# Designing a minibinder against a coral globin-domain protein

The binder covers a patch of the target formed by an exposed strand, the loops on either side of it, and the nearby faces of several helices. The strand offers backbone for pairing and greasy side chains. The helices bring a mixture of positive and negative charges. The target is a globin domain-containing protein from Scleractinia, the stony corals, and the binder is a 63-residue minibinder. Every structure and every outcome here is computed; none has been measured.

Target sequence: MGCTNSRRIGNTLILHPQFKSIENTVIPLTDEQIKILRETREIIEPTKKEIGVNVYIRFLKMNPDIKSRFTEFKEISIDEINKSNGHPRRLMAAIENSIVSLDDPETFAGYVLELGRRHIRLRSKPTKSHFIDLRKAFIGSIKEPLTTNWRPEVEESWVLLFDFMTAVMMKGLSSTS

Starting binder: SEEIILTIEEIKKIIKEYKENKENIKLKRLLRLIMAGALYKAGYEGDEEFEELYERAEKVIKE

The two are predicted to dock like this:
């Protein structure tokens, strides 16, 4: 059988714009909470790679059984995750792009919904419990870079952002017919 | 269901169009969807072409 070039379908991107389903999206954050998120994101920006790595280290320590589900991580020890920049980078980029989009709720929801839809094809789909543990790992990972700026209002703002992102991602995960 | 299928070259054109017309909210929203898809392909599929496209789009949006 001759080799065919059709197997490189990855030269295209297929999108499912869901603007109607996100119409009237209300961001559950006050102006002050959004300001806190933007200010503290700037503080953690210089160390975001290390934060993303630490999030996955913490997450996989909480959930050691699921490490094998990650092609990126399954063949390396948890101590070697600092050499990886696939999932850590993707997580931090998702959070950054979400915060940048908070002034336009439809842009925010569309982005996060599409991220959720991309997980539909995973053999073992992430559950809400996994997102909750990822949030705990994330909150734990940003406390140290924010040590002198850490206060209840900061924690609450980041928890609300992450939980809202989770809700929209779970909607995207459930949107296939 | 609605699908939009974009080639690498069409994505590059969209990035350029947004760079030239940053007030176009529909282009911004489309570009954000492209970034979600590209980041997935770069991360989960190891696709270097989409990694480069993601970085290009990110740079333009941050400008």
């Amino acid at each position: 059988m001759g080799c065919t070039n059709s197997r490189r379908i990855g030269n295209t991107l297929i999108l499912h714009p869901q603007f109607k389903s996100i119409e009237n999206t209300v961001i559950p954050l006050t102006d002050e909470q959004i300001k806190i998120l933007r200010e503290t994101r700037e503080i953690i920006e210089p160390t975001k790679k290390e934060i993303g790595v630490n999030v996955y280290i913490r997450f996989l320590k909480m959930n050691p059984d699921i490490k094998s589900r990650f092609t990126e991580f399954k063949e390396i020890s948890i101590d070697e995750i600092n050499k990886s920049n696939g999932h850590p980078r993707r997580l931090m980029a998702a959070i950054e792009n979400s915060i940048v989009s908070l002034d336009d709720p439809e842009t925010f929801a569309g982005y996060v919904l599409e991220l959720g839809r991309r997980h539909i094809r995973l053999r073992s789909k992430p559950t809400k419990s996994h997102f909750i543990d990822l949030r705990k790992a994330f909150i734990g990972s940003i406390k140290e870079p924010l040590t002198t700026n850490w206060r209840p209002e900061v924690e609450e703002s980041w928890v609300l952002l992450f939980d809202f992102m989770t809700a929209v991602m779970m909607k995207g995960l459930s949107s296939t017919s | 269901s609605e699908e939009i299928i974009l080639t690498i070259e069409e994505i590059k054109k969209i990035i350029k169009e947004y760079k030239e017309n940053k007030e176009n909210i529909k282009l911004k929203r489309l570009l954000r969807l492209i970034m979600a898809g590209a980041l997935y392909k770069a991360g989960y599929e190891g696709d270097e072409e989409f990694e480069e496209l993601y970085e290009r789009a990110e740079k333009v949006i941050k400008e």

In the starting model, the binder's first strand pairs with the target's Leu13 and Leu15. Its second helix lies over the strand and the target's helices, and its third helix reaches the Asn11 to Leu13 stretch and nearby charged residues. Each variant below changes the parent sequence, meaning the best design so far.

**Variant 1.** What happens with leucine 6 to asparagine in the first strand, glutamate 49 to aspartate and lysine 62 to glutamine, both in the third helix?
Result: it ranks worse, so the parent sequence stays. Leu6 pairs through its backbone with the target's Leu13, Glu49 lightly touches Asn11, and Lys62 forms a salt bridge with Glu96. The model gives no reliable placement for the variant. Glutamine's lack of charge probably costs the salt bridge, but the three mutations can't be separated.

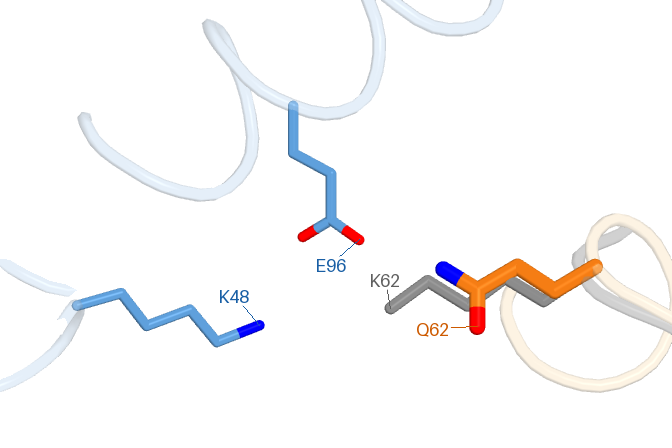
Lysine 62 (gray) to glutamine (orange), near the target's Lys48 and Glu96 (blue). The close-ups each come from a single predicted structure, whose polar contacts are dashed; the text follows the consensus of the predictions, so the two can differ.

**Variant 2.** Can the binder take threonine 7 to histidine in the first strand, methionine 35 to valine in the second helix and phenylalanine 50 to asparagine in the third?
Result: predicted binding is greatly reduced, and the parent sequence stays. Phe50 rests against the target's Asn11, Thr12 and Leu13, while Thr7 and Met35 make only slight contact. The variant has no dependable pose. Polar asparagine likely replaces phenylalanine's greasy contact poorly, though the other mutations may contribute.

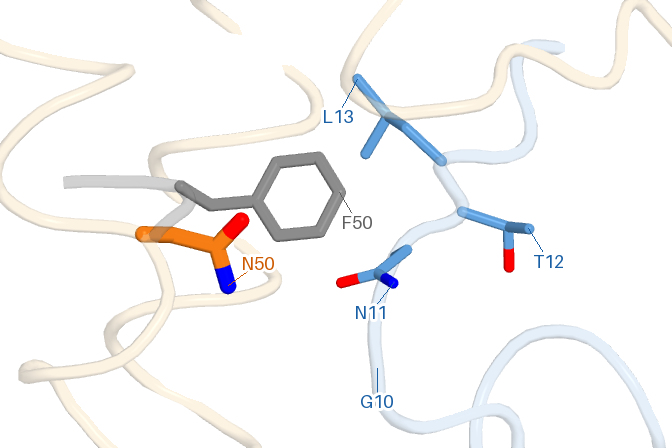
Phenylalanine 50 to asparagine, beside the target's Gly10, Asn11, Thr12 and Leu13.

**Variant 3.** What does shortening an acid do, with glutamate 58 to aspartate in the third helix?
Result: it ranks better and becomes the parent sequence. Glu58 sits close to the target's Glu96, an unfavorable pairing of like charges. Asp58 instead lightly touches Asn97. The shorter side chain may ease that repulsion. Nearby, the binder's Tyr44 gains a hydrogen bond to His119, and Tyr54 now meets Ala93.

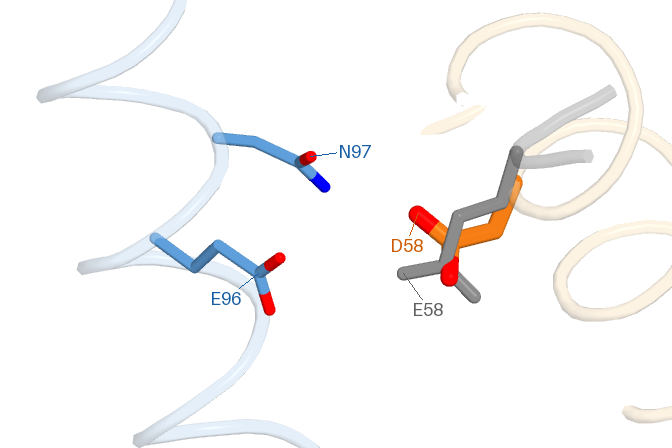
Glutamate 58 to aspartate, with the target's Glu96 and Asn97.

**Variant 4.** How does the parent respond to isoleucine 4 to lysine in the first strand together with glutamate 55 to tyrosine in the third helix?
Result: it is expected to be a weaker binder, and the parent sequence stays. Residue 4 keeps its backbone pairing with the target's Leu15 but loses contact with Pro17. Residue 55 gives up a salt bridge with Arg89 for a light touch. Tyrosine's missing negative charge may matter here, but the pair was tested together.

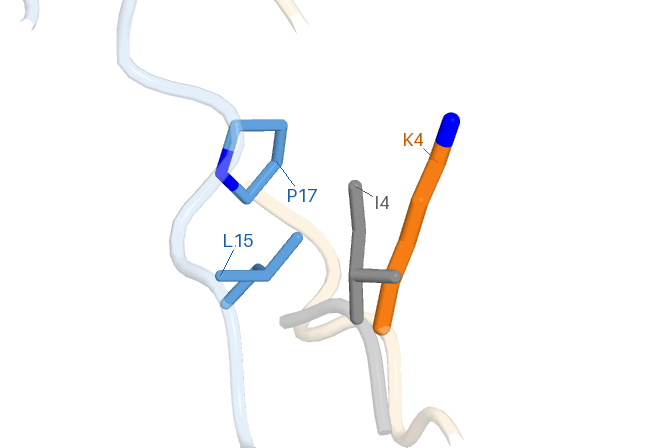
Isoleucine 4 to lysine, near the target's Leu15 and Pro17.

**Variant 5.** What if tyrosine 44 to glutamate, at the end of the second helix, is combined with isoleucine 61 to lysine in the third?
Result: the modelled interaction gets stronger, and this becomes the parent sequence. Tyr44 touches the target's His87, His119 and Leu122; Glu44 instead forms a salt bridge with Arg90. Ile61 has no steady target contact, whereas Lys61 pairs with Glu96 and reaches Asn97 and Val100. Two new opposite-charge pairings plausibly help, though their shares are unknown.

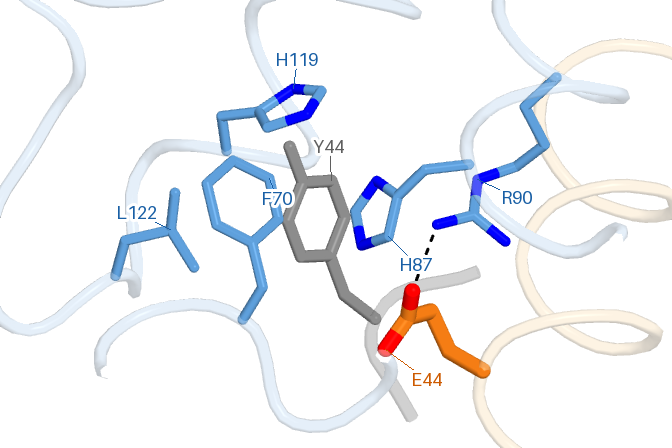
Tyrosine 44 to glutamate, with the target's Phe70, His87, Arg90, His119 and Leu122.

**Variant 6.** Do leucine 6 to valine in the first strand, and isoleucine 25 to arginine and leucine 39 to asparagine in the second helix, suit this surface?
Result: it ranks far worse, and the parent sequence stays. In the parent, Leu6 pairs with the target's Leu13 through its backbone, Ile25 meets Asp104, and Leu39 lies against Arg89 and Arg90. No trustworthy pose emerges for the variant, so the contacts don't show which mutation does the damage.

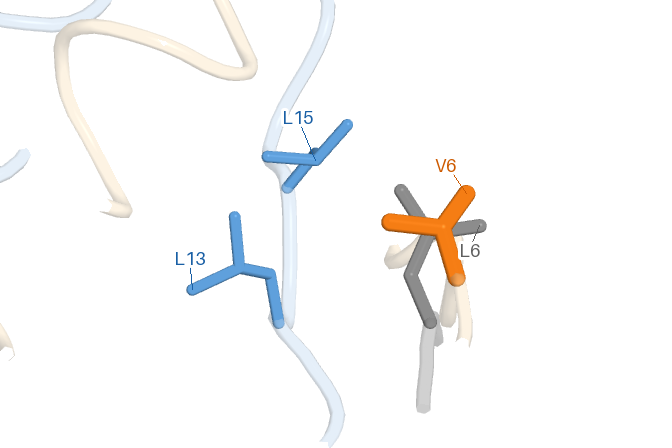
Leucine 6 to valine, near the target's Leu13 and Leu15.

**Variant 7.** What follows from isoleucine 4 to lysine in the first strand, leucine 33 to alanine in the second helix and glutamate 51 to lysine in the third?
Result: predicted binding is greatly improved, and this becomes the parent sequence. The binder shifts on the target. Lys4 keeps its pairing with Leu15, Ala33 touches Leu15 and Gln18, and Lys51 loses the old salt bridge with Arg89. Elsewhere, Arg29 now pairs with Glu23 and Arg32 bonds to Gln18. The smaller alanine may permit the shift, but no single mutation can claim the gain.

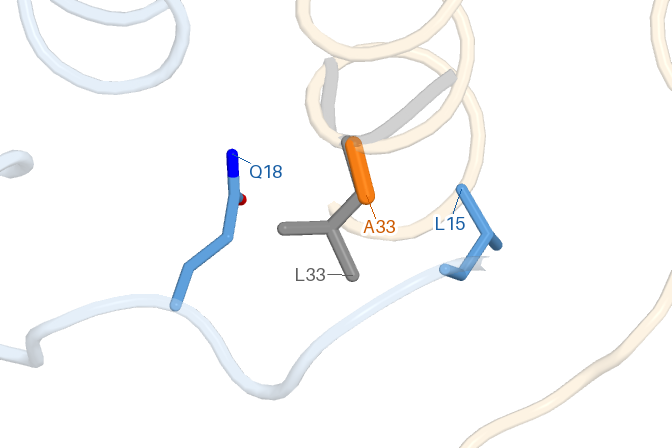
Leucine 33 to alanine, with the old binder laid onto the new pose, near the target's Leu15 and Gln18.

**Variant 8.** Does position 44, in the second helix, accept glutamate 44 to tyrosine, restoring the starting residue?
Result: the mutation is predicted to be very harmful, and the parent sequence stays. Glu44 forms a salt bridge with the target's Arg90 and touches Leu115, while its backbone bonds to Arg89. The variant has no reliable pose. Since this mutation is alone, the result points to position 44 itself; uncharged tyrosine can't replace the salt bridge.

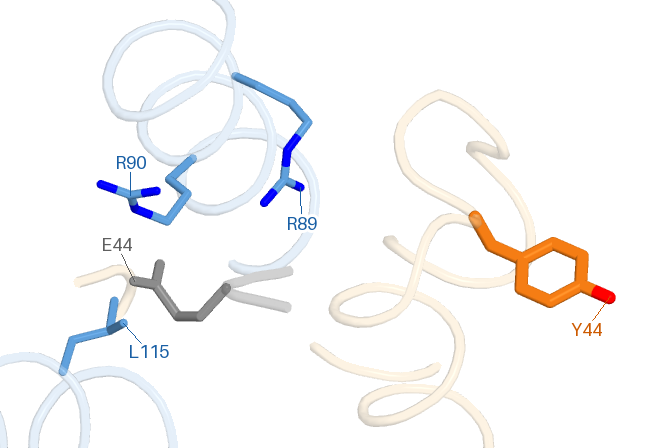
Glutamate 44 to tyrosine, laid onto the parent pose, near the target's Arg89, Arg90 and Leu115.

**Variant 9.** Can a small polar group help in the second helix, with alanine 33 to serine?
Result: predicted binding is essentially unchanged, and the parent sequence stays. Ser33 still touches the target's Leu15 and adds a hydrogen bond to Gln18. Meanwhile, the binder's Glu3 loses its hydrogen bond to His16. The gain and loss may roughly cancel.

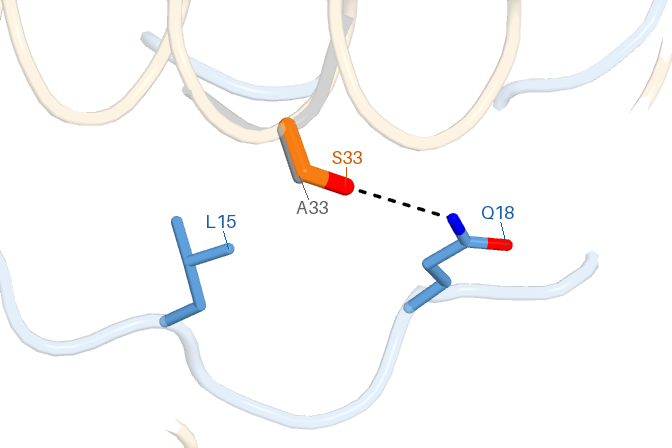
Alanine 33 to serine, with the target's Leu15 and Gln18.

**Variant 10.** How do glutamate 3 to glutamine near the start of the chain, and isoleucine 34 to valine and alanine 36 to lysine in the second helix, fare together?
Result: it ranks far worse, and the parent sequence stays. Gln3 loses contact with the target's His16, and Val34 no longer reaches Leu15. Lys36 touches Phe19, Thr107 and Gly110, while Arg32 loses its links to Gln18, Ile22 and Glu23. The long lysine may disturb the fit, but this trial doesn't isolate it.

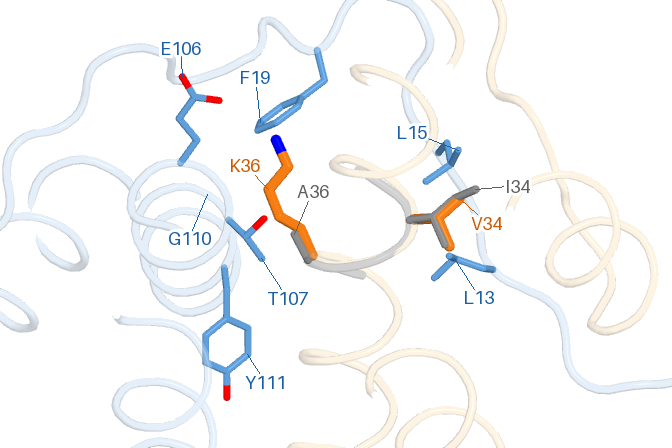
Alanine 36 to lysine and isoleucine 34 to valine, near the target's Leu13, Leu15, Phe19, Glu106, Thr107, Gly110 and Tyr111.

**Variant 11.** Is there room in the second helix for alanine 38 to isoleucine?
Result: this lone mutation is predicted to be very harmful, and the parent sequence stays. Residue 38 only grazes the target's Leu13 before and after. The visible losses lie elsewhere: Glu3 drops its bond to His16, and Arg32 drops its contacts with Gln18 and Ile22. Isoleucine's extra bulk may upset the fit indirectly.

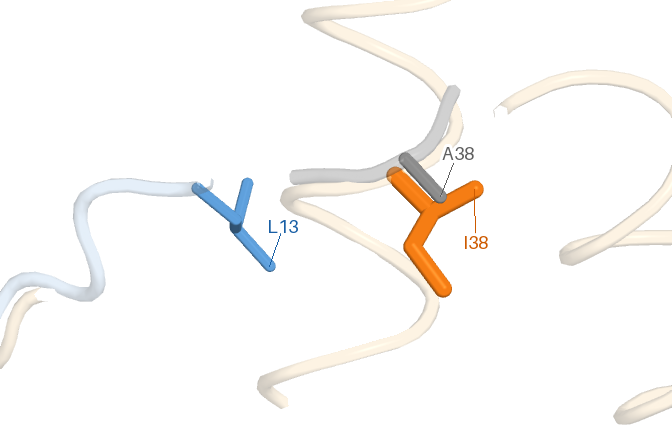
Alanine 38 to isoleucine, beside the target's Leu13.

**Variant 12.** What do two subtle changes in the second helix do, isoleucine 34 to valine and leucine 39 to isoleucine?
Result: it is expected to be a much weaker binder, and the parent sequence stays. Val34 has a lighter hold on the target's Leu13 and Leu15, perhaps because it is smaller. Residue 39 keeps its contacts with Asn97 and Tyr111. These modest differences don't explain so large a drop.

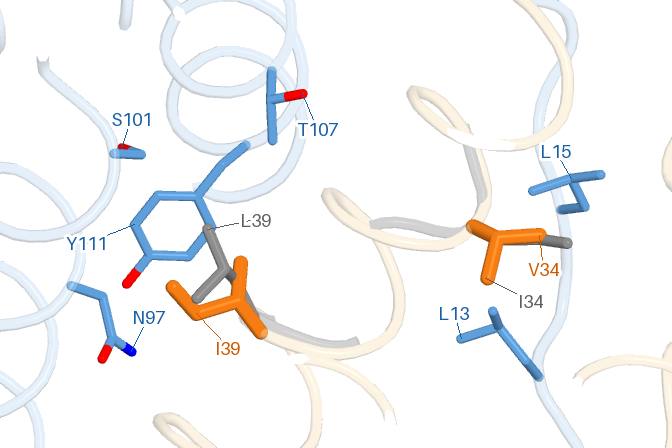
Leucine 39 to isoleucine and isoleucine 34 to valine, near the target's Leu13, Leu15, Asn97, Ser101, Thr107 and Tyr111.

**Variant 13.** Can the second helix trade charge for grease, with arginine 32 to valine and lysine 41 to leucine?
Result: predicted binding is greatly reduced, and the parent sequence stays. Arg32 forms salt bridges with the target's Glu23 and Glu106 and a hydrogen bond to Gln18. Lys41 bonds to the backbone of Thr12. The variant has no dependable pose. Valine cannot supply arginine's charge, a likely cost, although both positions changed.

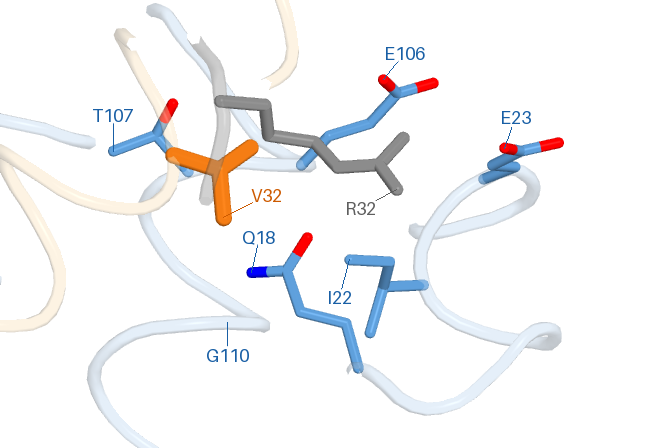
Arginine 32 to valine, laid onto the parent pose, near the target's Gln18, Ile22, Glu23, Glu106, Thr107 and Gly110.

**Variant 14.** What happens when isoleucine 11 to valine in the first helix joins phenylalanine 50 to glutamate in the third?
Result: the modelled interaction gets much weaker, and the parent sequence stays. Ile11 touches the target's Leu13, and Phe50 covers Asn11, Thr12 and Leu13. No reliable pose remains. A negative charge is probably a poor substitute for phenylalanine beside Leu13, but Ile11 changed too.

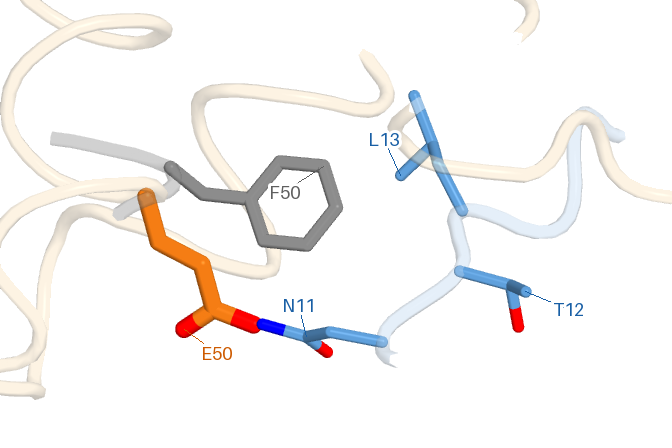
Phenylalanine 50 to glutamate, laid onto the parent pose, near the target's Asn11, Thr12 and Leu13.

**Variant 15.** Will more grease in the second helix help, through alanine 33 to leucine, alanine 38 to methionine and lysine 41 to leucine?
Result: it ranks far worse, and the parent sequence stays. Leu33 trades the target's Gln18 for Phe19, Met38 still only grazes Leu13, and Leu41 loses the bond to Thr12's backbone. The pose shifts, and Arg32 loses its links to Gln18, Ile22 and Glu23. Added bulk may drive this, but the mutations aren't separated.

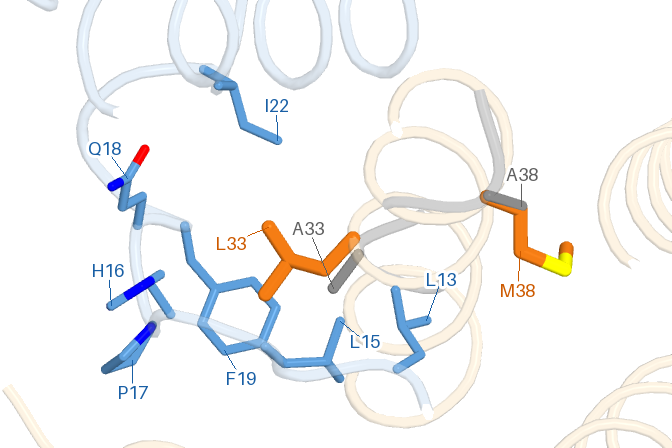
Alanine 33 to leucine and alanine 38 to methionine, near the target's Leu13, Leu15, His16, Pro17, Gln18, Phe19 and Ile22.

**Variant 16.** What does one added hydroxyl do in the third helix, with phenylalanine 50 to tyrosine?
Result: the mutation is predicted to be harmless but no improvement, so the parent sequence stays. Tyr50 keeps its contact with the target's Asn11 and Leu13 and bonds to their backbone. Elsewhere, Glu3 loses its bond to His16 and Ile34 its contact with Leu15. Tyrosine preserves the aromatic ring, which may be why it is tolerated.

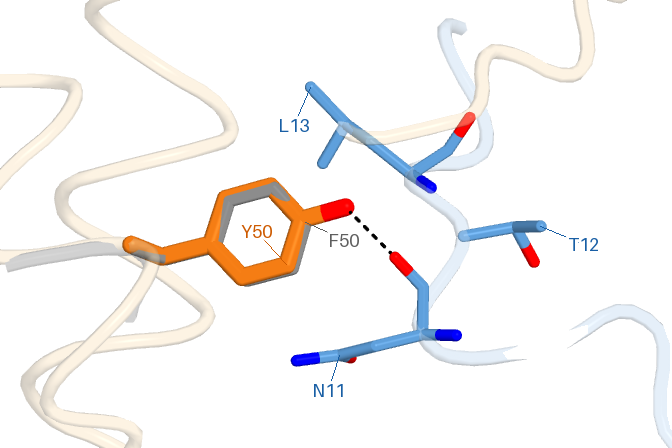
Phenylalanine 50 to tyrosine, with the target's Asn11, Thr12 and Leu13.

**Variant 17.** Can the binder absorb glutamate 3 to tryptophan near its start, isoleucine 5 to valine in the first strand and aspartate 47 to proline in a loop?
Result: it is expected to be a far weaker binder, and the parent sequence stays. Glu3 bonds to the target's His16, Ile5 touches Thr12, and Asp47 bonds to Asn11. The variant has no trustworthy pose. Tryptophan and proline both lack the acid group they replace, a plausible cost, but blame can't be assigned.

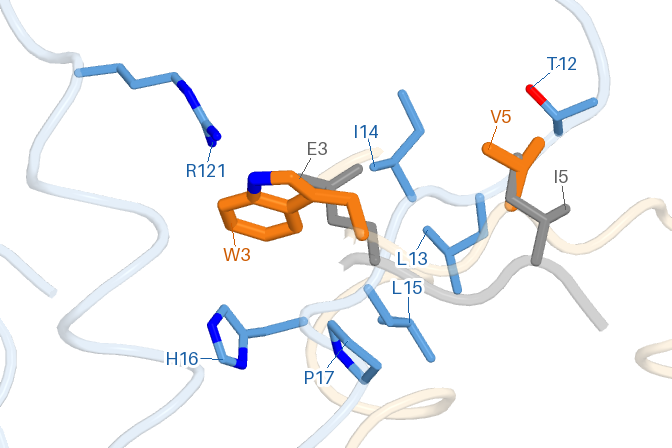
Glutamate 3 to tryptophan and isoleucine 5 to valine, near the target's Thr12, Leu13, Ile14, Leu15, His16, Pro17 and Arg121.

**Variant 18.** How does the parent handle leucine 30 to aspartate and alanine 36 to lysine in the second helix, plus phenylalanine 50 to isoleucine in the third?
Result: predicted binding is greatly reduced, and the parent sequence stays. Leu30 lightly touches the target's Leu15, Ala36 rests on Gly110 and Tyr111, and Phe50 covers Asn11 to Leu13. No dependable pose is found. Placing a charge at Leu30 beside a greasy leucine is a likely problem, though not an isolated one.

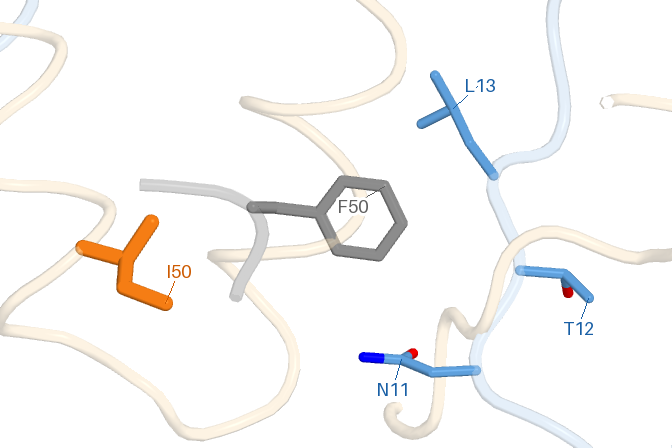
Phenylalanine 50 to isoleucine, laid onto the parent pose, near the target's Asn11, Thr12 and Leu13.

The best design overall is variant 7, which ranks far better than the starting binder. It carries lysine 4, alanine 33, glutamate 44, lysine 51, aspartate 58 and lysine 61.

Final binder: SEEKILTIEEIKKIIKEYKENKENIKLKRLLRAIMAGALYKAGEEGDEEFKELYERADKVKKE

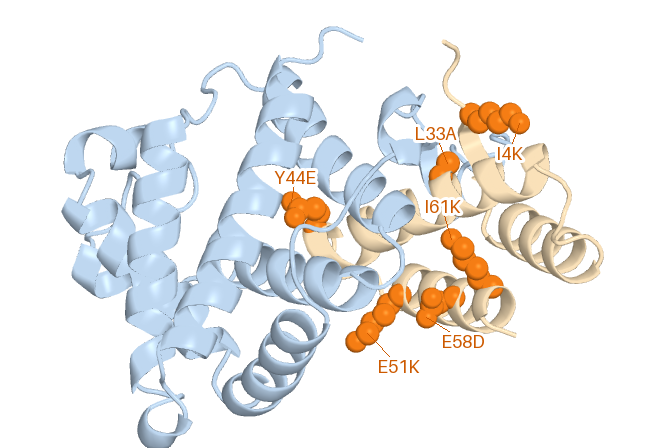
The whole final complex, with the target pale blue, the binder pale orange, and side chains that differ from the start shown as orange spheres.

**What this target wants from a binder**

The predictions favor a first strand that pairs with the target's Leu13 and Leu15. Lysine at position 4 keeps that pairing, and it appears in both a worse and a much better combination, so its own effect is unclear. Greasy residues at 6, 11, 34 and 39 accompany the best model, but their replacements were never tested alone.

The clearest single-mutation evidence concerns three positions. Position 44 favors glutamate, which pairs with the target's Arg90, over tyrosine. Position 38 favors small alanine over isoleucine. Position 50 accepts phenylalanine or tyrosine against Asn11 and Leu13; asparagine, glutamate and isoleucine appear only in losing combinations.

At position 33, alanine and serine rank alike, while leucine fares badly in a mixed variant. Arg32 is worth keeping for its links to Gln18, Glu23 and Glu106, as is Lys41 for its bond to Thr12's backbone, though neither was tested alone. Aspartate at 58 ranks better than glutamate in the early pose.

The predictions advise against adding bulk at position 38 and removing the charge at 44. More tentatively, they also disfavor lysine at 36 and the loss of the aromatic ring at 50.